# Minibinder variants against a FeoA-like domain

The surface this binder covers is a patch of largely nonpolar β-strands, bordered by loops that carry a leucine, neighbouring phenylalanines and several basic side chains. It belongs to the ferrous iron transporter FeoA-like domain-containing protein from Sphingomonadales.

Target sequence: MIHHPSSDISTDTDTLDNLAPLVRAEILSVDWSVLAPDEGKRLRALGLDEGSRVAIAHRGVFFGKDPIALVIGRTVVAIRRGHAKAMRVRII

The 84-residue minibinder meets this surface with helices 1, 3 and 4.

Starting design: SRELLEEVLLFIKTMSGEQRRLHEAVMRRLRRKARRIKRMSLKEAMKEVGRIVGEEAKKLGASEDNAGIIFGVANVLVYDALNQ

Backbone model:
């Protein structure tokens, strides 16, 4: 592999709420202290945790509120923008 | 990508009652408008999808979470259709 664009799409970490739609990423860390305990349990039960591979199906204002539609495996969930900010990701 | 589309198609099979009702209402309108939507840019198509989802969600009294989920599902489907 001779061209070097891999470093251009490198492991720059950002938060999940900044991930472009339809781009796949890996969850690197979650600040669980930002989430209520029952929300943390719910998200883990849906497969959202460090190491999870996710994609955002859309991003942006919708109804003046901003749920983010997140694809995890075979499910699509709504998460709040504030919860997405608690999650660092790496584009994969 | 194809993997994302396959994941969304599997999710469609498992939707709850409100999600399914909203999804079906949205898809009915998108199918009626399919030729016009395929002529749109991606940006304009996503705006039209958002408008349709918003209108149908309001008619059904759908939750904000479910409206967001169905918007995401519809976006993936339309994105795939435009990249044919």
């Amino acid at each position: 592999m001779i061209h070097h664009p891999s470093s251009d799409i490198s492991t720059d970490t950002d938060t999940l709420d900044n991930l472009a739609p339809l781009v796949r990423a890996e969850i690197l860390s979650v600040d669980w202290s930002v989430l209520a305990p029952d929300e943390g349990k719910r998200l883990r039960a849906l497969g959202l945790d460090e190491g999870s591979r996710v994609a955002i199906a859309h991003r942006g204002v919708f109804f003046g509120k901003d749920p983010i539609a997140l694809v995890i495996g075979r499910t699509v969930v709504a998460i709040r923008r504030g919860h997405a900010k608690a999650m660092r990701v790496r584009i994969i | 990508s194809r993997e994302l589309l396959e994941e969304v198609l599997l999710f469609i099979k498992t939707m709850s009652g409100e999600q399914r009702r909203l999804h079906e209402a949205v898809m009915r309108r998108l199918r009626r408008k399919a030729r016009r939507i395929k002529r749109m840019s991606l940006k304009e198509a996503m705006k039209e999808v958002g408008r349709i989802v918003g209108e149908e969600a309001k008619k059904l009294g759908a939750s904000e979470d479910n409206a967001g989920i169905i918007f995401g599902v519809a976006n993936v489907l339309v994105y795939d259709a435009l990249n044919q």

All structures and changes in binding here are computed, and none has been checked by measurement. Each candidate is built from, and compared with, the best design so far, called the incumbent.

## 1. I69W

The binder's Ile69, on helix 4, rests against the target strand residues Val76, Val77 and Ala78. Once I69W is introduced, the design is predicted to become a far weaker binder. No reliable complex emerges, but a plausible reason is that tryptophan is too bulky to fit between helix and strand. The starting design remains the incumbent.

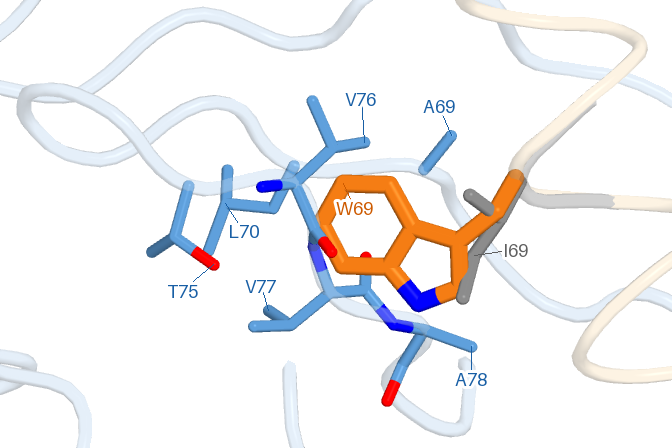
I69W laid onto the earlier pose, with the old side chain gray, the new one orange, and target residues including Val76, Val77 and Ala78 blue. Throughout, dashed lines are the polar contacts of just the one model drawn; only those that persist from model to model count as bonds in the text.

## 2. D65E and F71A

On binder helix 4, Asp65 touches target Ala78 and forms a salt bridge with Arg80, while Phe71 lies against target His58 and Phe62. If D65E and F71A are tested together, they are expected to come out far behind the incumbent. The candidate cannot be placed with confidence. A longer acid might misalign the salt bridge, but this pair alone cannot assign blame. Neither substitution is kept.

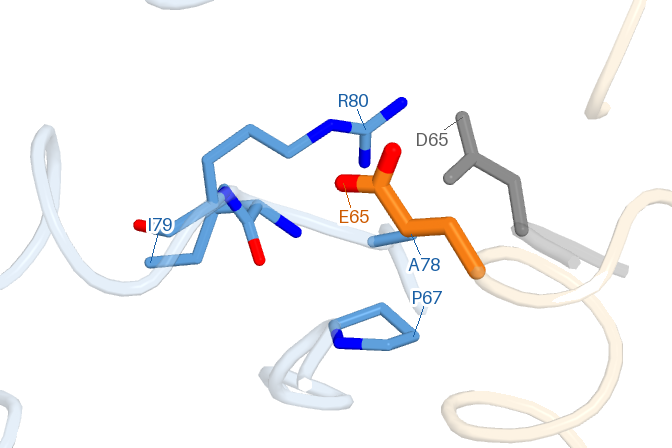
D65E laid onto the earlier pose, near target Pro67, Ala78 and Arg80.

## 3. E64A

Glu64, on binder helix 4, leans against Lys65 in a target loop. The E64A variant probably binds more strongly, according to the calculation. Ala64 still meets Lys65 and adds target Phe62, while binder Lys58 gains contact with target Phe63. Binder Ala67 loses Phe63, and binder Gly68 loses its backbone hydrogen bond to target His58. A small nonpolar side chain may let this aromatic loop settle more comfortably. E64A is carried forward.

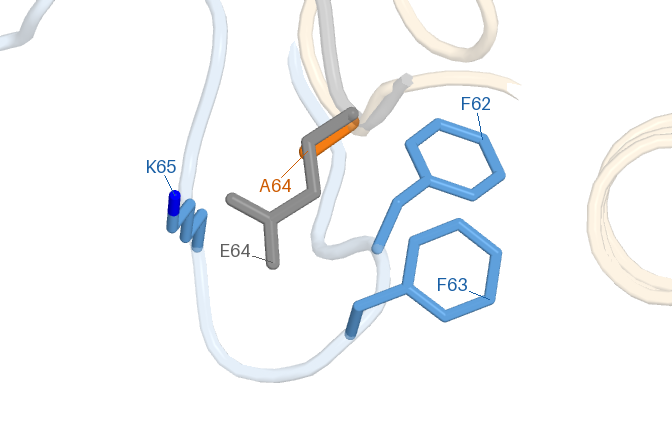
E64A beside target Phe62, Phe63 and Lys65.

## 4. A67P

Ala67 sits within binder helix 4 and touches target Phe62. If A67P is engineered into this binder, the target is predicted to find it a far looser partner. The model gives no dependable pose. Proline lacks the amide hydrogen needed for helical hydrogen bonding, so it likely distorts a helix central to the interface. Ala67 stays.

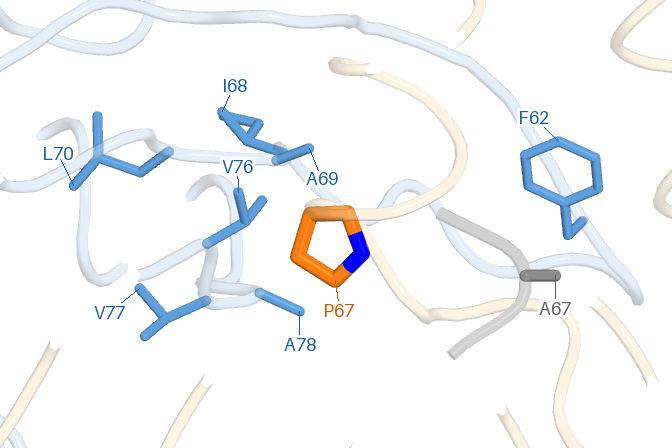
A67P laid onto the earlier pose, with target residues including Phe62, Ala69 and Val76.

## 5. F11Y and V53R

Phe11 on binder helix 1 covers target Thr75 and Val76, and Val53 on helix 3 meets target Phe62. Modeling suggests that F11Y with V53R greatly loosens binding relative to the incumbent. The pose is too uncertain to read contacts from. Both substitutions bring polar groups into mostly nonpolar contacts, where shedding water could be costly, and either or both may be responsible. The pair is dropped.

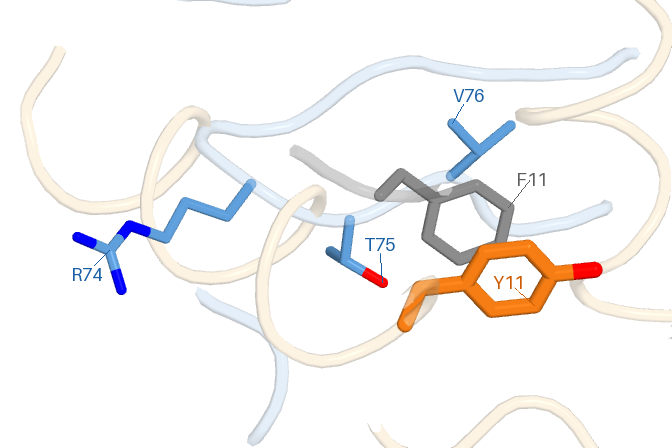
F11Y laid onto the earlier pose, beside target Arg74, Thr75 and Val76.

## 6. A62V

Ala62, in a binder loop, only grazes target Phe63. Once A62V is introduced, predicted binding becomes neither appreciably tighter nor weaker. Valine also just brushes Phe63, and elsewhere binder Val76 loses contact with target Ala57. The position seems too peripheral for a little extra bulk to matter. The incumbent stands.

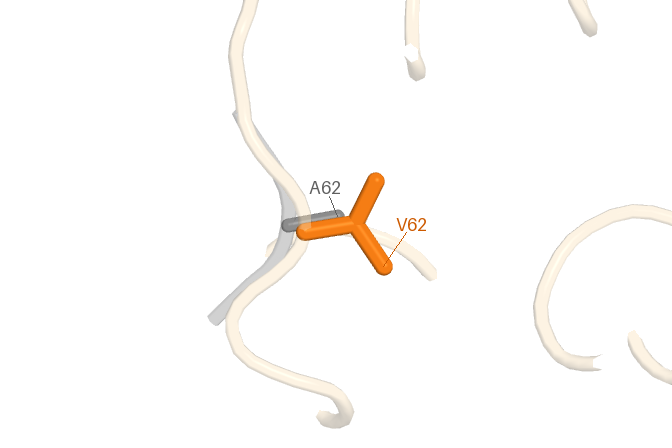
A62V, with no target residue close enough to be drawn.

## 7. L10A and Y79F

Leu10 on binder helix 1 lies against target Arg74, and Tyr79 on helix 4 against target Leu22. If L10A and Y79F are tested together, the prediction is that they come out ahead of the incumbent. Both new residues keep the same partners, so the contacts do not explain the gain. Phenylalanine may suit a leucine neighbour better without the hydroxyl, but neither substitution can be credited alone. Both are carried forward.

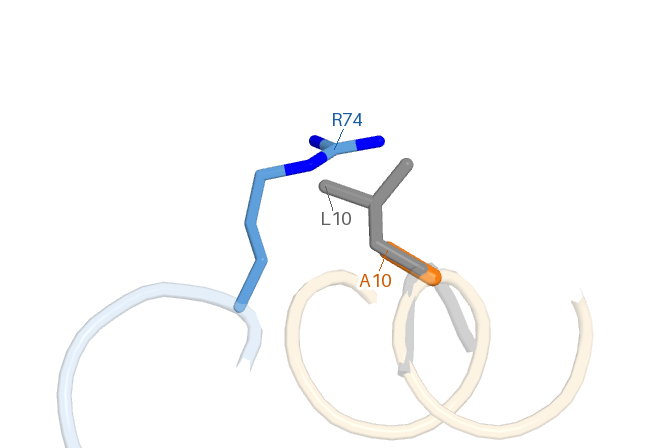
L10A next to target Arg74.

## 8. F71A

In the incumbent, the binder's Phe71 contacts target His58, Gly60 and Phe62. The F71A variant probably binds more strongly, as modeled. Ala71 retains His58 and Phe62, and on binder helix 3, Leu42 now reaches target Leu22 and Met46 reaches target Pro21. Binder Asn75 and Val76 give up packing against target His58 and Ala57, respectively.

Removing the ring may allow helix 3 to approach more closely. The result also casts suspicion on D65E in candidate 2, although the background has since changed. F71A joins the incumbent.

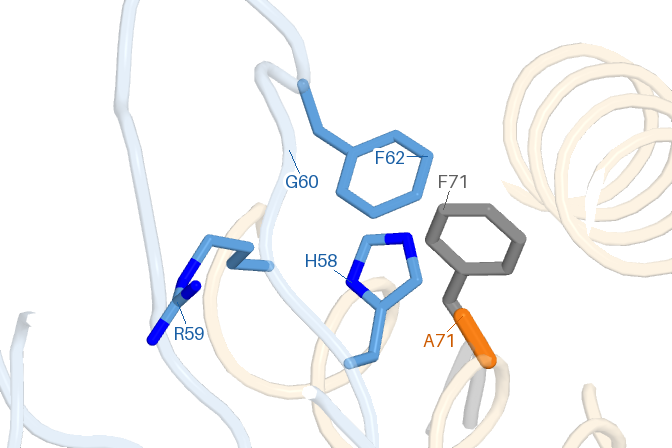
F71A beside target His58, Arg59, Gly60 and Phe62.

## 9. L42F

Leu42 on binder helix 3 makes a nonpolar contact with target Leu22. If L42F is engineered in, the target is expected to find the binder an essentially unchanged partner. Phenylalanine meets the same leucine, suggesting that either hydrophobic side chain can serve. Leu42 is retained.

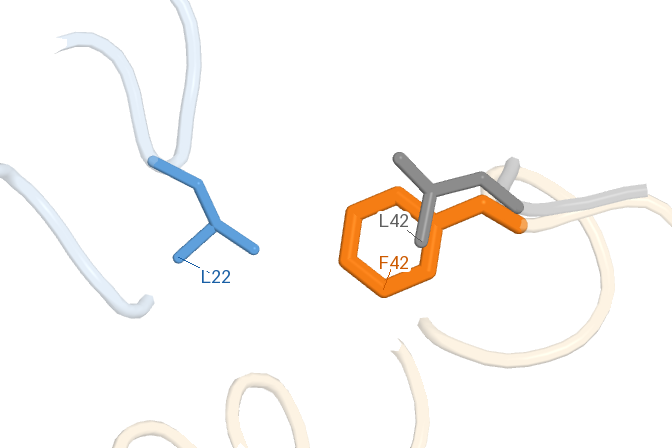
L42F next to target Leu22.

## 10. G68L

Gly68 on binder helix 4 lies just within reach of target His58, Phe62, Pro67 and Ala69. The modeled complex suggests that G68L loosens binding compared with the incumbent. Leucine presses against target His58, Pro67, Ile68, Ala69 and Ala78, and binder Asn75 gains a hydrogen bond to His58. However, binder Val53 and Ala57 lose target Phe62 and Phe63, and binder Glu7 loses its salt bridge to target Arg24. The added side chain may act as a wedge, gaining local contacts at the expense of the wider fit. Gly68 stays.

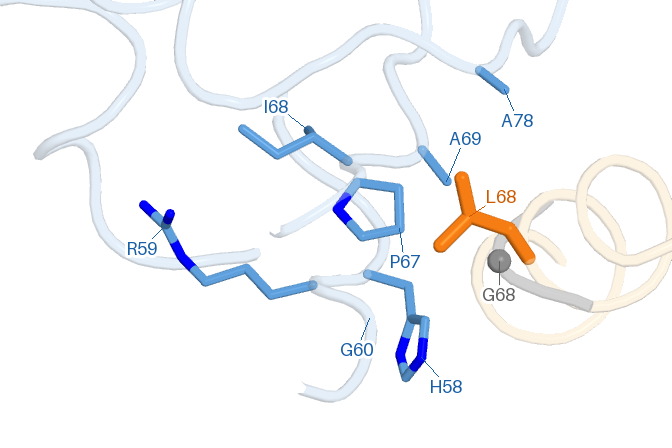
G68L among target residues including His58, Pro67, Ala69 and Ala78.

## 11. N75F

Asn75 on binder helix 4 hydrogen-bonds to the backbone of target Ala57. Once N75F is introduced, the design is computed to bind about as tightly as before. The ring lies against target Leu22 and His58. Binder Met46 gains packing and a backbone hydrogen bond with His58, while binder Leu42 loses Leu22. These gains and losses may roughly cancel, and the substitution is not adopted.

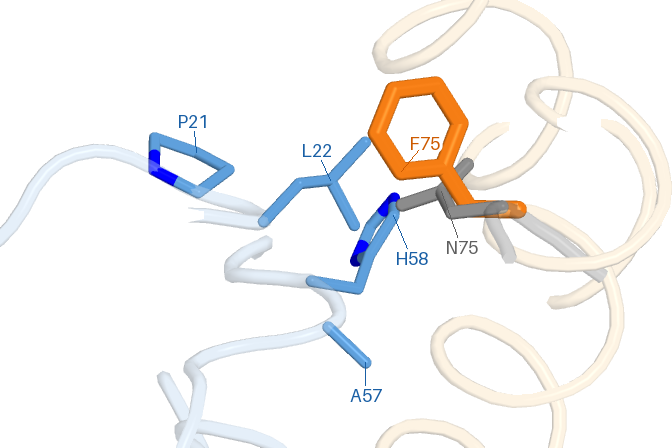
N75F with target Pro21, Leu22, Ala57 and His58.

## 12. K58E

Lys58 on binder helix 3 rests against target Phe63. If K58E is tested, it is expected to come out about level with the incumbent. Glutamate keeps the contact, which suggests that the ring responds more to the side chain's methylene groups than to its charge. Lys58 remains.

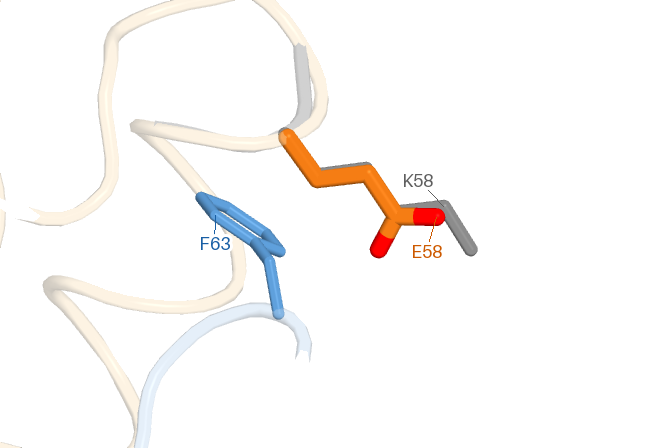
K58E beside target Phe63.

## 13. A62V

The binder's loop residue Ala62 still only skims target Phe63, now in a design that also carries L10A, F71A and Y79F. The A62V variant is predicted to bind about as strongly as this incumbent. Valine again makes only marginal contact, apparently too distant to use its extra methyl groups. It is not kept.

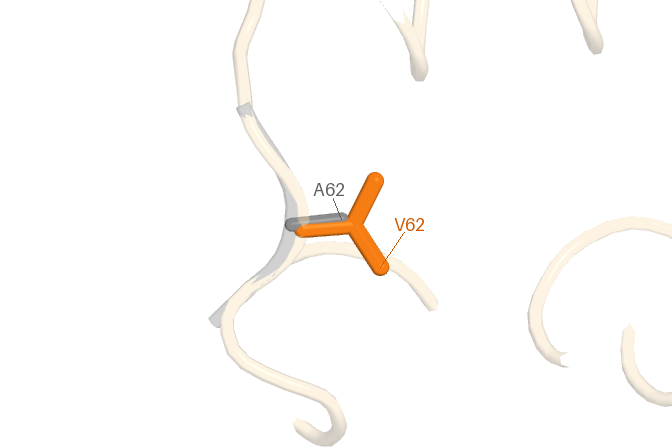
A62V in the updated design, with no target residue near enough to draw.

## 14. E3D

Glu3 on binder helix 1 forms a salt bridge with target Arg24 in the starting design but hardly reaches it in the incumbent. If E3D is engineered in, the target is predicted to find the binder much the same partner. Aspartate does form the salt bridge, but an ion pair at the rim may gain little over contact with water. Glu3 stays.

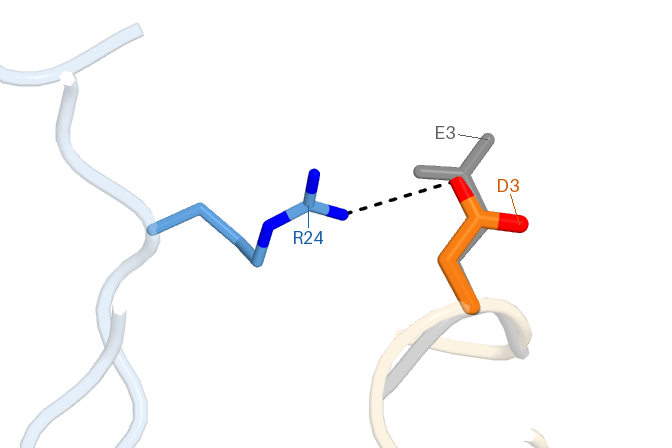
E3D next to target Arg24.

## 15. S1Q

Ser1, at the binder's N-terminus, makes only glancing contact with target Arg24. The modeled complex suggests that S1Q leaves binding about where the incumbent has it. Glutamine engages Arg24 no more closely, perhaps because the chain end is mobile. The incumbent is unchanged.

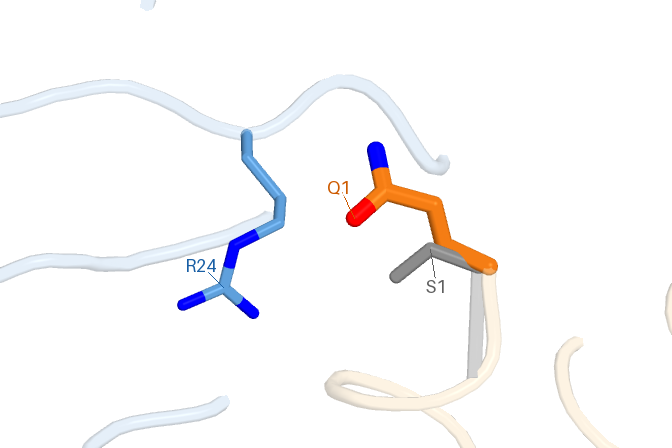
S1Q near target Arg24.

## 16. E7A and K58G

Glu7 on binder helix 1 forms a salt bridge with target Arg24 and touches Val71 and Gly73, while binder Lys58 meets target Phe63. Once E7A and K58G are introduced, predicted binding becomes neither notably tighter nor weaker. Ala7 only brushes target Val71, Gly73 and Arg74, Gly58 scarcely reaches Phe63, and binder Leu4 picks up Arg24. The lost contacts may contribute little, or Leu4 may compensate. Neither substitution is carried forward.

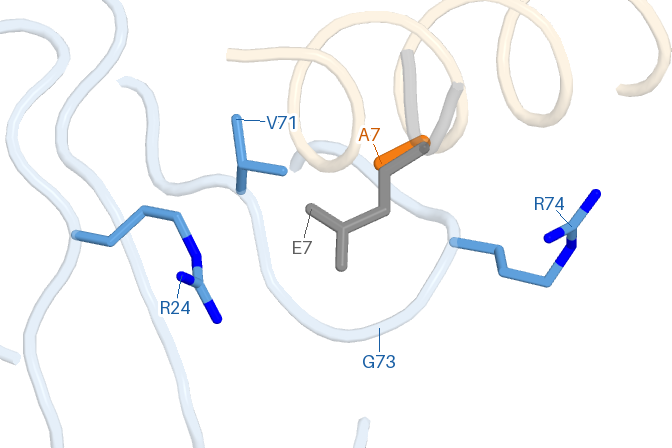
E7A with target Arg24, Val71, Gly73 and Arg74.

## The resulting design

The best design overall is candidate 8, which carries L10A, E64A, F71A and Y79F. It is predicted to bind far better than the start, and its interface is modeled with confidence.

Final sequence: SRELLEEVLAFIKTMSGEQRRLHEAVMRRLRRKARRIKRMSLKEAMKEVGRIVGEEAKKLGASADNAGIIAGVANVLVFDALNQ

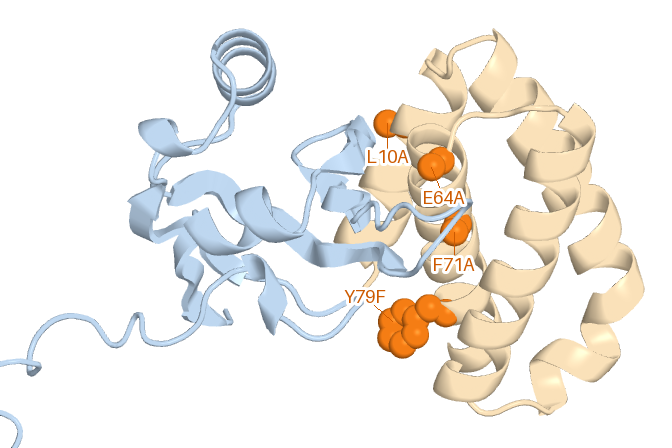
The whole final complex, with the target pale blue, the binder pale orange and the side chains that differ from the start as orange spheres.

## What this target wants from a binder

The predictions favor closely fitted nonpolar side chains over the target's strands. Binder Ile69 covers target Val76 through Ala78, binder Phe11 covers target Thr75 and Val76, and binder Leu4, which is never varied, covers target Ala55 and Val71. The binder's Leu42, Met46 and Phe79 extend this hydrophobic surface to the target's Pro21 and Leu22.

Where helix 4 passes target His58 and Phe62, the predictions favor small residues: alanine at binder positions 64, 67 and 71, and glycine at 68. These seem to leave room for binder Val53 and Ala57 to meet the target's paired phenylalanines. Binder Asp65, opposite target Arg80, appears worth keeping, though it is never changed alone. Binder positions 1, 3, 58 and 62 tolerate the substitutions tried, and salt bridges to target Arg24 seem to add little.

The models argue against tryptophan at binder position 69, leucine at 68 and proline at 67, and against combining tyrosine at 11 with arginine at 53. Here they favor a close overall fit above extra contacts from a larger side chain.